# Reading a minibinder interface, swap by swap

The target is a DUF2147 domain-containing protein from Acinetobacter: MNFKSLSTAFTFALFSCSAFSYTFDPLIGTWKVIDHRTDAYISDIVIRKNSKTQQYSAVIIQLHGASKNLKICQKCTGSFKNQPVIGMEVLQGLSTNTNNSQFSHGLWTNPDNGYQYKISGQLNHSKTQLQMTGRTTQNHTTSMLWIKLQDVH

The starting design is a 91-residue minibinder: MELTPEDERRIDELAERLARRIGRPEAIPRLRRALREILRAGDSAEVEAVEEILDHILALPEDADEIVVEGLVSIVLRIGDEIERERRRAA

Structure prediction before any mutation:
Amino acid sequence: MNFKSLSTAFTFALFSCSAFSYTFDPLIGTWKVIDHRTDAYISDIVIRKNSKTQQYSAVIIQLHGASKNLKICQKCTGSFKNQPVIGMEVLQGLSTNTNNSQFSHGLWTNPDNGYQYKISGQLNHSKTQLQMTGRTTQNHTTSMLWIKLQDVH
Amino acid sequence: MELTPEDERRIDELAERLARRIGRPEAIPRLRRALREILRAGDSAEVEAVEEILDHILALPEDADEIVVEGLVSIVLRIGDEIERERRRAA
């Protein structure tokens, strides 16, 4: 029996048998990150929510296309400088004041150029896509489309 | 909130598998502690995110880049540490 086949079933059974009761949050989970200007598939990120602050964060779990060559963030500053891109917390502090369809105050760090954007986003009606836009303090802009990877029941 | 003996056994098995994937058996105690903190917290948002990360790690081929595997496993450790710190601050 190979490791991959058992690991999916094993992980699901480990946590799903607990006495957990949870509220479904459409942002939590795995998202494809697509550069909306070039349509390039950049990475997969996992969004999680801090229940105390009600803020979202995300980490890179997979790189795609040309981004696969990014091993470390050479152009980052501070605590991200020369740190591995896989596992990097590229989103911090994203929040909503409203009906969970409009998000703001996020800090997004691009691991390719090290730029840090203040980002905001709009969740589509079906809750499967986030249109994300952002700006640095020097007015560099970014536009990304985040596409939800499948939720598993 | 309280873990069953079956939960503890499964946590042990998972910690051993993760430590083996990164070639660091000395990491087993830290991984066990992190997984326990995540599961005990009872916050389904943290559990859901960790389950997706774990599924991704365990689906990696055996010859995956060591930097990639270590980066992914470090996420689990950081989440566990964060939950522990917030539990202490709330006390």
């Amino acid at each position: 029996m190979n490791f991959k086949s058992l690991s999916t079933a094993f992980t699901f059974a480990l946590f799903s048998c607990s006495a957990f009761s949870y509220t479904f949050d459409p942002l939590i989970g795995t998202w494809k990150v697509i550069d909306h200007r070039t349509d390039a598939y950049i990475s997969d990120i996992v969004i999680r929510k801090n229940s105390k602050t009600q803020q979202y964060s995300a980490v890179i779990i997979q790189l795609h296309g040309a981004s696969k060559n990014l091993k470390i963030c050479q152009k980052c500053t501070g605590s991200f400088k020369n740190q591995p891109v896989i596992g990097m917390e590229v989103l911090q502090g994203l929040s909503t004041n409203t009906n969970n369809s409009q998000f703001s105050h996020g800090l997004w760090t691009n691991p390719d150029n090290g730029y840090q954007y203040k980002i905001s986003g709009q969740l589509n009606h079906s809750k499967t896509q986030l249109q994300m836009t952002g700006r640095t303090t020097q007015n560099h802009t970014t536009s990304m489309l985040w596409i939800k990877l499948q939720d598993v029941h | 909130m309280e873990l069953t003996p079956e939960d503890e056994r499964r946590i042990d098995e998972l910690a051993e598998r993760l430590a083996r994937r990164i070639g660091r058996p000395e990491a087993i105690p830290r991984l066990r502690r992190a997984l326990r903190e995540i599961l005990r917290a009872g916050d389904s948002a943290e559990v859901e995110a960790v389950e997706e990360i774990l599924d991704h790690i365990l689906a990696l081929p055996e010859d995956a880049d060591e930097i990639v595997v270590e980066g992914l496993v470090s996420i689990v450790l950081r989440i566990g540490d964060e939950i522990e710190r917030e539990r202490r601050r709330a006390a």

The binder meets the target mainly through helices 3 and 4. They cover a hydrophobic patch formed by target V46, V59, I61 and I86, with target R48, N50 and K71 offering polar partners nearby. Helix 3 also reaches the aromatic rings of target F15 and Y22.

All structures and binding outcomes here are computed, not measured. Each round is built on, and compared with, the best variant so far: the working design.

## Helix 3 and its surroundings

Round 1 is L58F, and the predicted verdict is an equivalent binder. Neither leucine nor phenylalanine keeps a steady hold on the target from this spot in helix 3, so the larger ring seems to have little to offer. The swap is not kept.

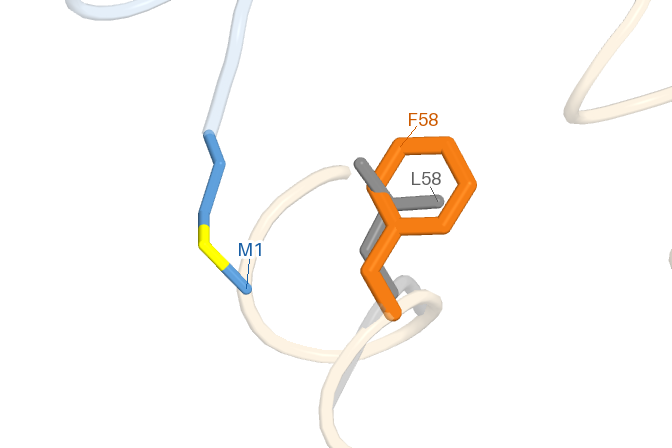
L58F near target M1, with the old side chain in gray, the new one in orange and the target in blue. Dashes in these pictures mark polar contacts in a single prediction; the text counts only contacts that most of the models share.

Given D43T+H56M+P61Y+L72V, round 2 is expected to fall far short of the working design. No reliable binding arrangement emerges. Beforehand, binder D43 hydrogen-bonds to target S51, binder H56 to the backbone of target I61, and binder L72 rests against target I61 and I86. Binder P61 has no regular partner, though proline may shape its loop. Any of these swaps could be responsible.

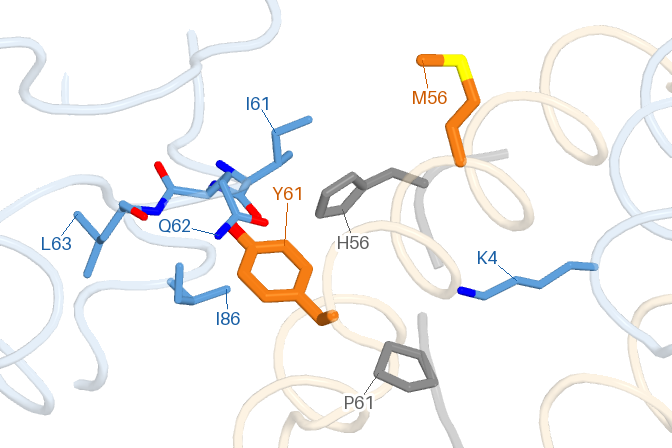
H56M and P61Y overlaid on the earlier pose, with target K4, I61, Q62, L63 and I86.

Swapping in E52L in round 3 is predicted to make a far stronger binder. The old glutamate on helix 3 lies against target G29 and hydrogen-bonds to the side chain and backbone of target T30. Leucine keeps only the G29 contact. Those bonds may not have repaid the cost of pulling a charged group out of water. E52L enters the working design.

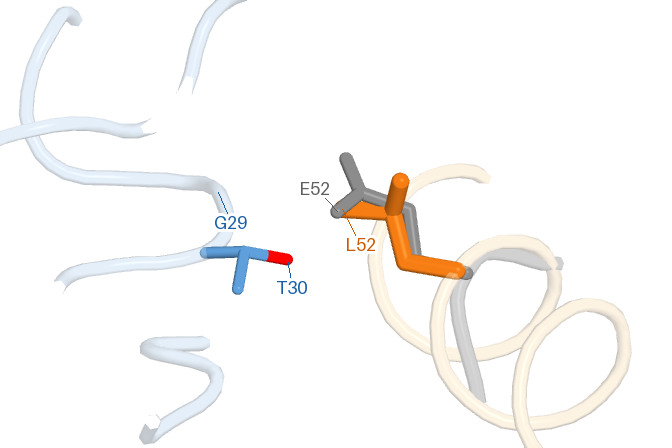
E52L beside target G29 and T30.

## Helix 4 and the loop leading into it

Round 4 brings I79E, and the variant is modelled to bind far worse. Isoleucine leans on target R48, while glutamate forms a salt bridge with it. However, binder E82 loses its own bridge to R48, and binder E82 and E86 both lose hydrogen bonds to target N50. The new acid appears to compete for an arginine that already has a partner.

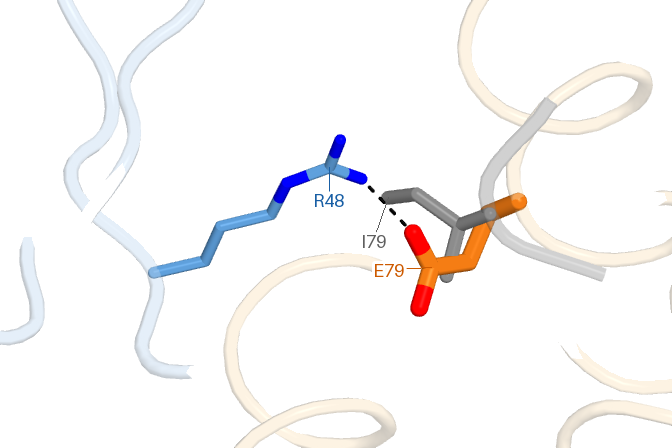
I79E next to target R48.

Round 5 tries A49L+A59W+V68R+R78Q, which badly hurts predicted binding. In the working design, binder A49 sits against target R48, binder A59 grazes target K4, binder V68 meets target I86, and binder R78 hydrogen-bonds to the backbone of target G87. The variant cannot be placed with any certainty. Added bulk or a charge on the hydrophobic patch might explain this, but the swaps cannot be separated.

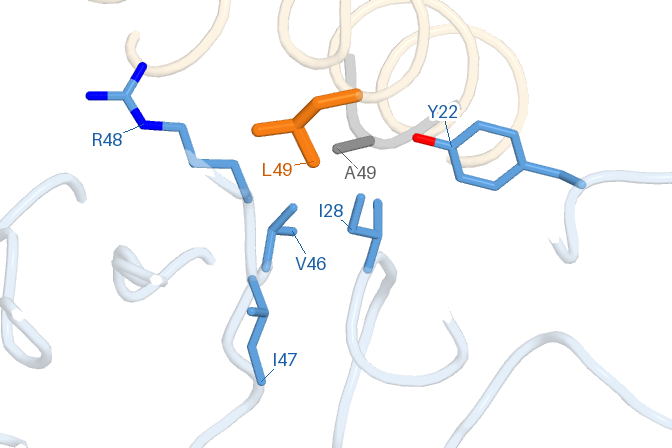
A49L among target Y22, I28, V46, I47 and R48.

In round 6, H56S+L72I+I79R+E86R leaves computed binding severely impaired. The swaps alter binder H56 and L72, both in contact with target I61, and binder E86, which meets target N50 and K52. Binder position 79 also brings a positive charge toward target R48. Repulsion is plausible, although the complex is too uncertain to show it.

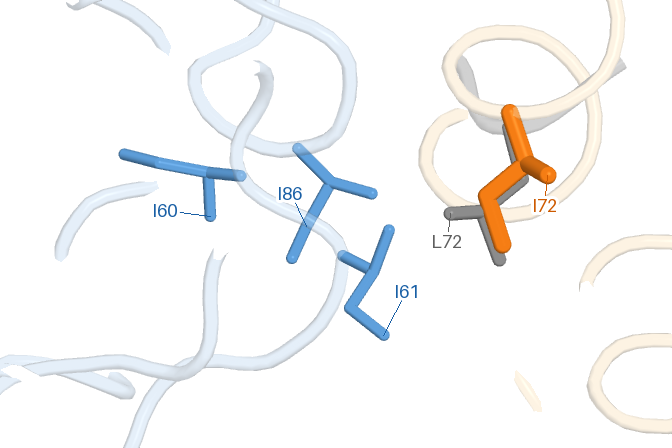
L72I overlaid on the earlier pose, with target I60, I61 and I86.

Round 7 is I75E, and the predicted verdict is a much poorer binder. Isoleucine covers target V59 and G87, whereas the glutamate variant finds no dependable fit. A charge is probably costly this close to the hydrophobic patch.

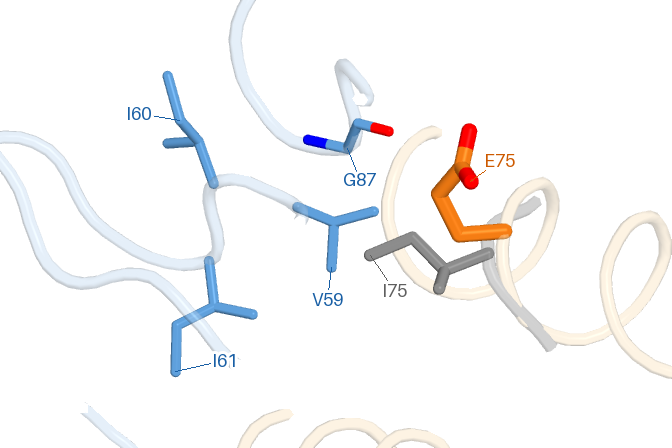
I75E overlaid on the earlier pose, with target V59, I60, I61 and G87.

With E82L, round 8 is expected to trail the working design by a wide margin. Glutamate makes a salt bridge to target R48 and a hydrogen bond to target N50. Leucine can supply neither, and the binder's placement becomes unclear. The same substitution that helps at position 52 seems here to remove a well-paired charge.

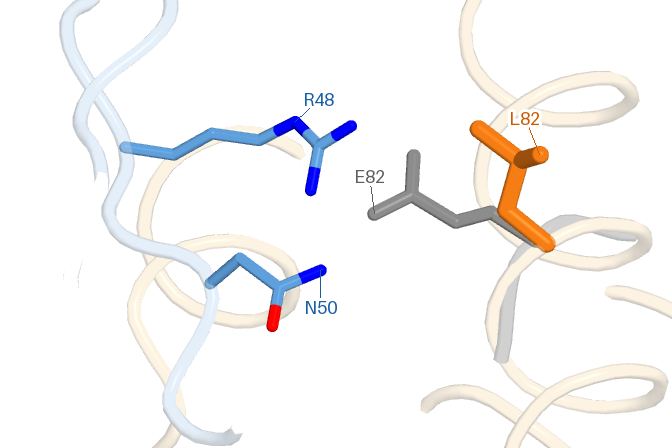
E82L overlaid on the earlier pose, with target R48 and N50.

Swapping in D65R in round 9 is predicted to leave a far weaker binder. Binder D65, in the loop before helix 4, forms a salt bridge with target K71. With arginine there is no convincing complex, likely because attraction turns to repulsion. The working design still carries only E52L.

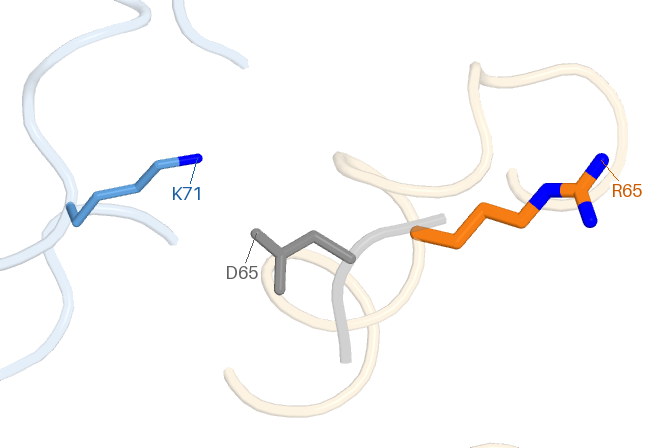
D65R overlaid on the earlier pose, with target K71.

## Along the face of helix 3

Round 10 brings A45D+E48A, and the variant is modelled to bind better. Both old residues only brush the target, around I28. The binder now shifts, setting D45 against target I28, A48 against target V152 and L52 against target Q150. Binder E51 leaves target F15, and binder H56 leaves target Q62.

Trimming position 48 may allow a closer fit, even though binder D45 lands near the like charge of target D25. Neither swap is tested alone, and both are carried forward.

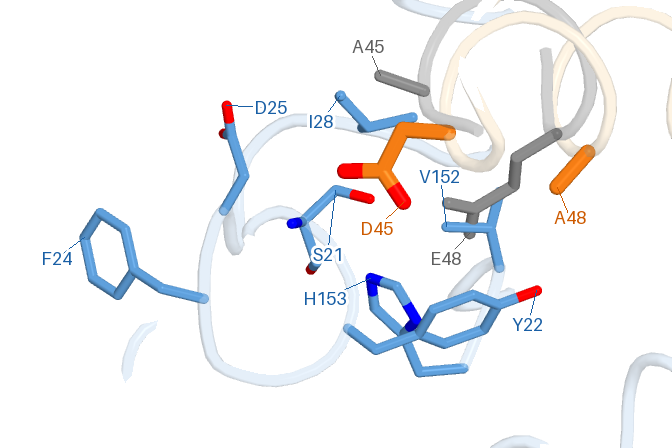
A45D and E48A with nearby target residues, including F24, D25, I28 and V152.

Round 11 tries E51F+D55L+I79K+E86R, which sharply reduces predicted binding. Binder F51 reaches target F12, F15 and F20 where glutamate had no steady partner, and position 55 stays unengaged. Meanwhile, binder K79 puts a positive charge beside target R48, and binder position 86 loses its hydrogen bond to target N50. In the shifted pose, these helix 4 changes may outweigh the new aromatic packing.

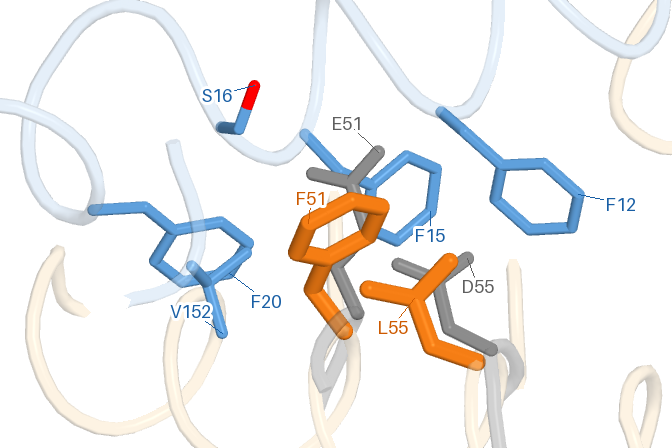
E51F and D55L with target F12, F15, S16, F20 and V152.

In round 12, D55H leaves computed binding about unchanged. The binder shifts, but neither side chain makes lasting contact with the target, which probably explains the indifference. D55 stays.

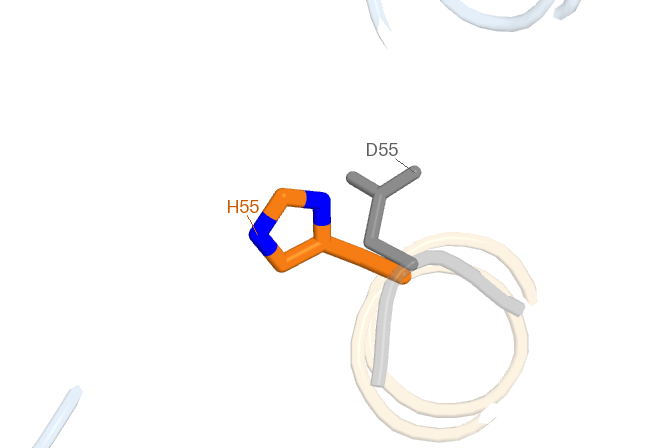
D55H, with no target residue close enough to be drawn.

## The hydrophobic patch and its edges

Round 13 is I53V, and the predicted verdict is a comparable binder. Valine is a carbon smaller but still reaches target V46, and binder E51 regains target F15. A modest trim seems tolerable, though the working design keeps isoleucine.

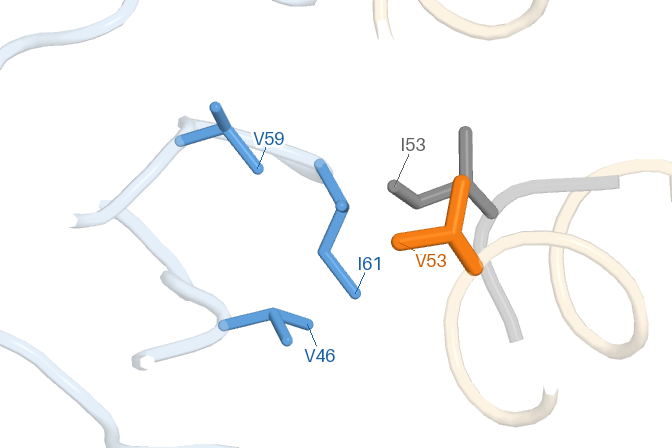
I53V facing target V46, V59 and I61.

Given V68L, round 14 is expected to fall short of the working design. Leucine touches target I86 just as valine does, but the pose moves and neighbouring binder I67 comes away from target K71 and P84. The longer side chain may prop this end of helix 4 off the surface.

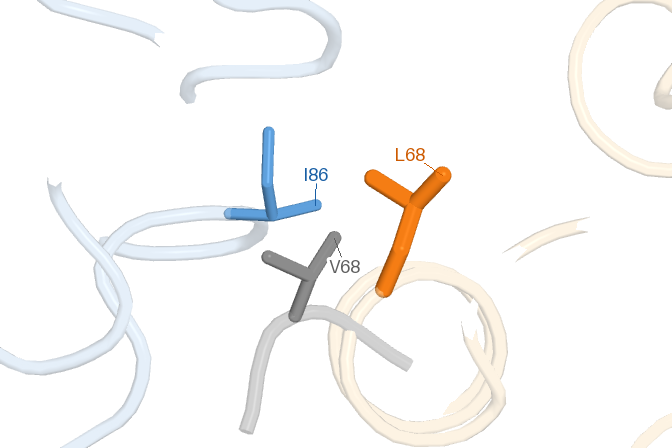
V68L against target I86.

Swapping in I53N+D55V+V68W+E86D in round 15 is predicted to weaken binding greatly. No trustworthy pose results, so the old contacts are the only guide. The binder now offers a polar group to target V46, a bulky ring to target I86 and a shorter acid to target N50. Each could contribute.

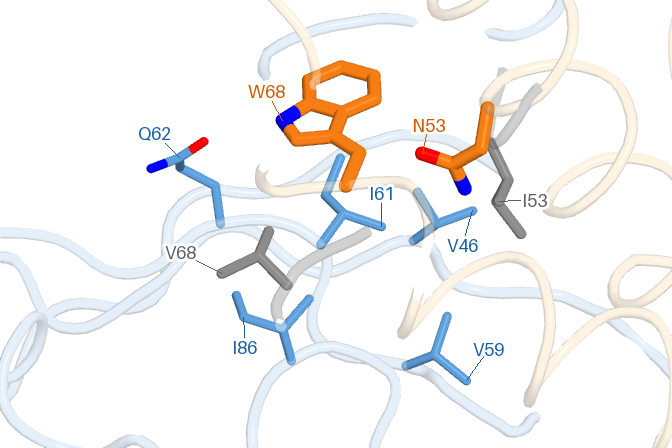
V68W and I53N overlaid on the earlier pose, with target V46, V59, I61, Q62 and I86.

Round 16 brings S44Q+L52Y, and the variant is modelled to bind far worse. Binder position 44 trades packing against target Y22 for a glancing touch on target F24. Binder Y52 keeps target G29 and adds target V46, H153 and a hydrogen bond to D151. As the pose shifts, binder A48 loses target V152 and binder I67 loses target K71. Tyrosine may be too large, but the contacts do not clearly explain so steep a drop.

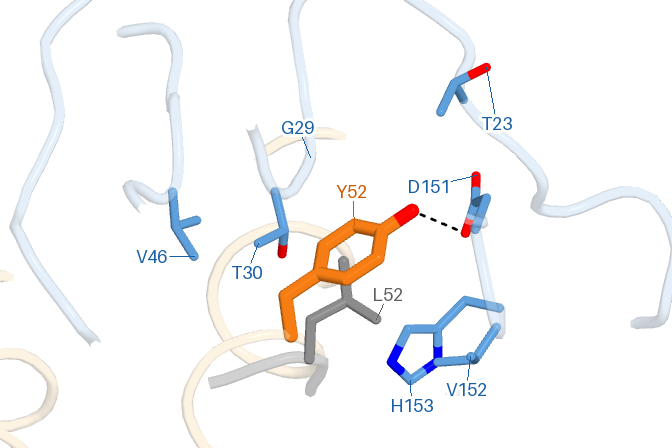
L52Y among target residues including G29, V46, D151 and H153.

Round 17 tries A49W+L72S, at a heavy cost to predicted binding. Where alanine touches only target R48, tryptophan also reaches target V46 and V59 and hydrogen-bonds to the backbone of target I47. Serine, replacing a leucine that covers target I61 and I86, scarcely reaches I86. Lost hydrophobic cover, crowding or both could be at work.

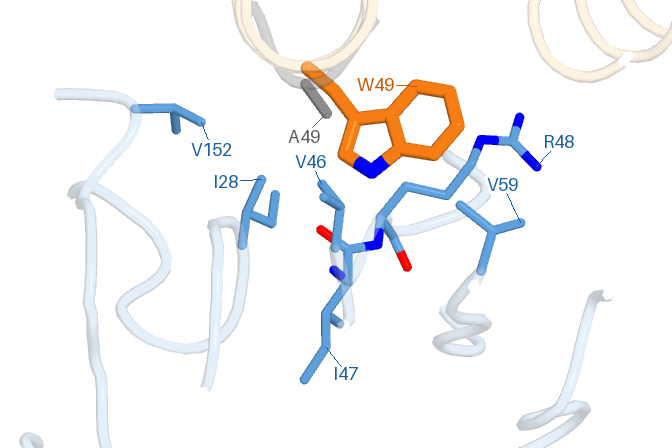
A49W with target I28, V46, I47, R48, V59 and V152.

In round 18, S44M+E51M+L58I+I75S improves computed binding. Binder M44 spreads over target S18, A19, Y22 and F24, where serine met only Y22. Binder M51 engages target F12 and F15, which glutamate did not, while binder I58 just grazes target T8. Binder S75 keeps target G87 but gives up V59. The pose shifts, adding a hydrogen bond from binder E46 to target S51 and bringing binder A48 onto target F24 and binder L52 onto target V46.

Flexible, nonpolar methionines suit aromatic surfaces and may drive the gain, although no variant isolates them. All four swaps are kept.

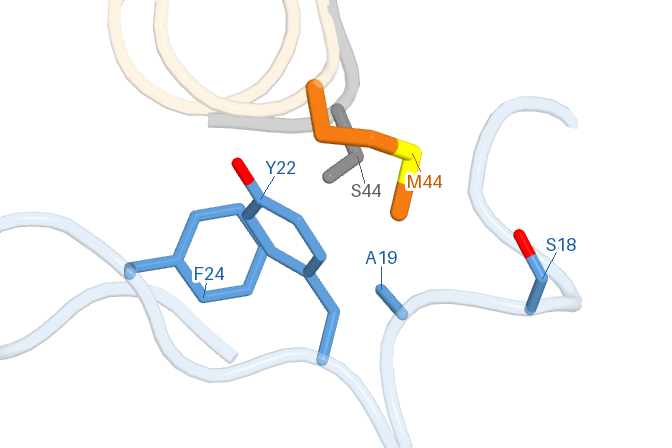
S44M with target S18, A19, Y22 and F24.

## What the target wants

The best design combines S44M+A45D+E48A+E51M+E52L+L58I+I75S and is predicted to bind far better than the start: MELTPEDERRIDELAERLARRIGRPEAIPRLRRALREILRAGDMDEVAAVMLILDHIIALPEDADEIVVEGLVSSVLRIGDEIERERRRAA

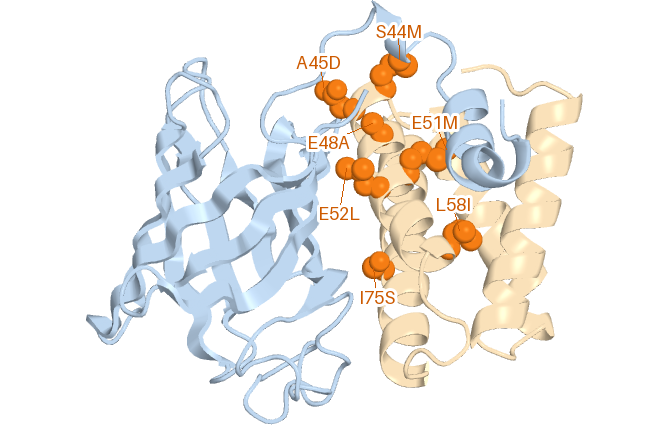
The whole final complex, with the target in pale blue, the binder in pale orange and side chains that differ from the start as orange spheres.

On binder helix 3, the predictions favor a largely nonpolar face. Leucine at 52, against target G29 and V46, has the clearest support. Methionines at 44 and 51 and alanine at 48 are favored as parts of combinations. Position 53 accepts isoleucine or valine, while 55 and 58 appear to matter little.

Over the hydrophobic patch, they favor valine over leucine at binder position 68. Binder L72, H56 and a small A49 look worth keeping, though they change only in groups. Position 75 accommodates isoleucine or, alongside other swaps, serine, but not glutamate.

Around that patch, they favor acids with established partners: binder D65 for target K71, binder E82 for target R48 and N50, and probably binder E86 for N50. Binder position 79 fares best as isoleucine, since every variant with a charge there does far worse. The predictions argue against reversing these charges, competing with their pairings, or adding bulk that gains local contacts while disturbing the rest of the interface.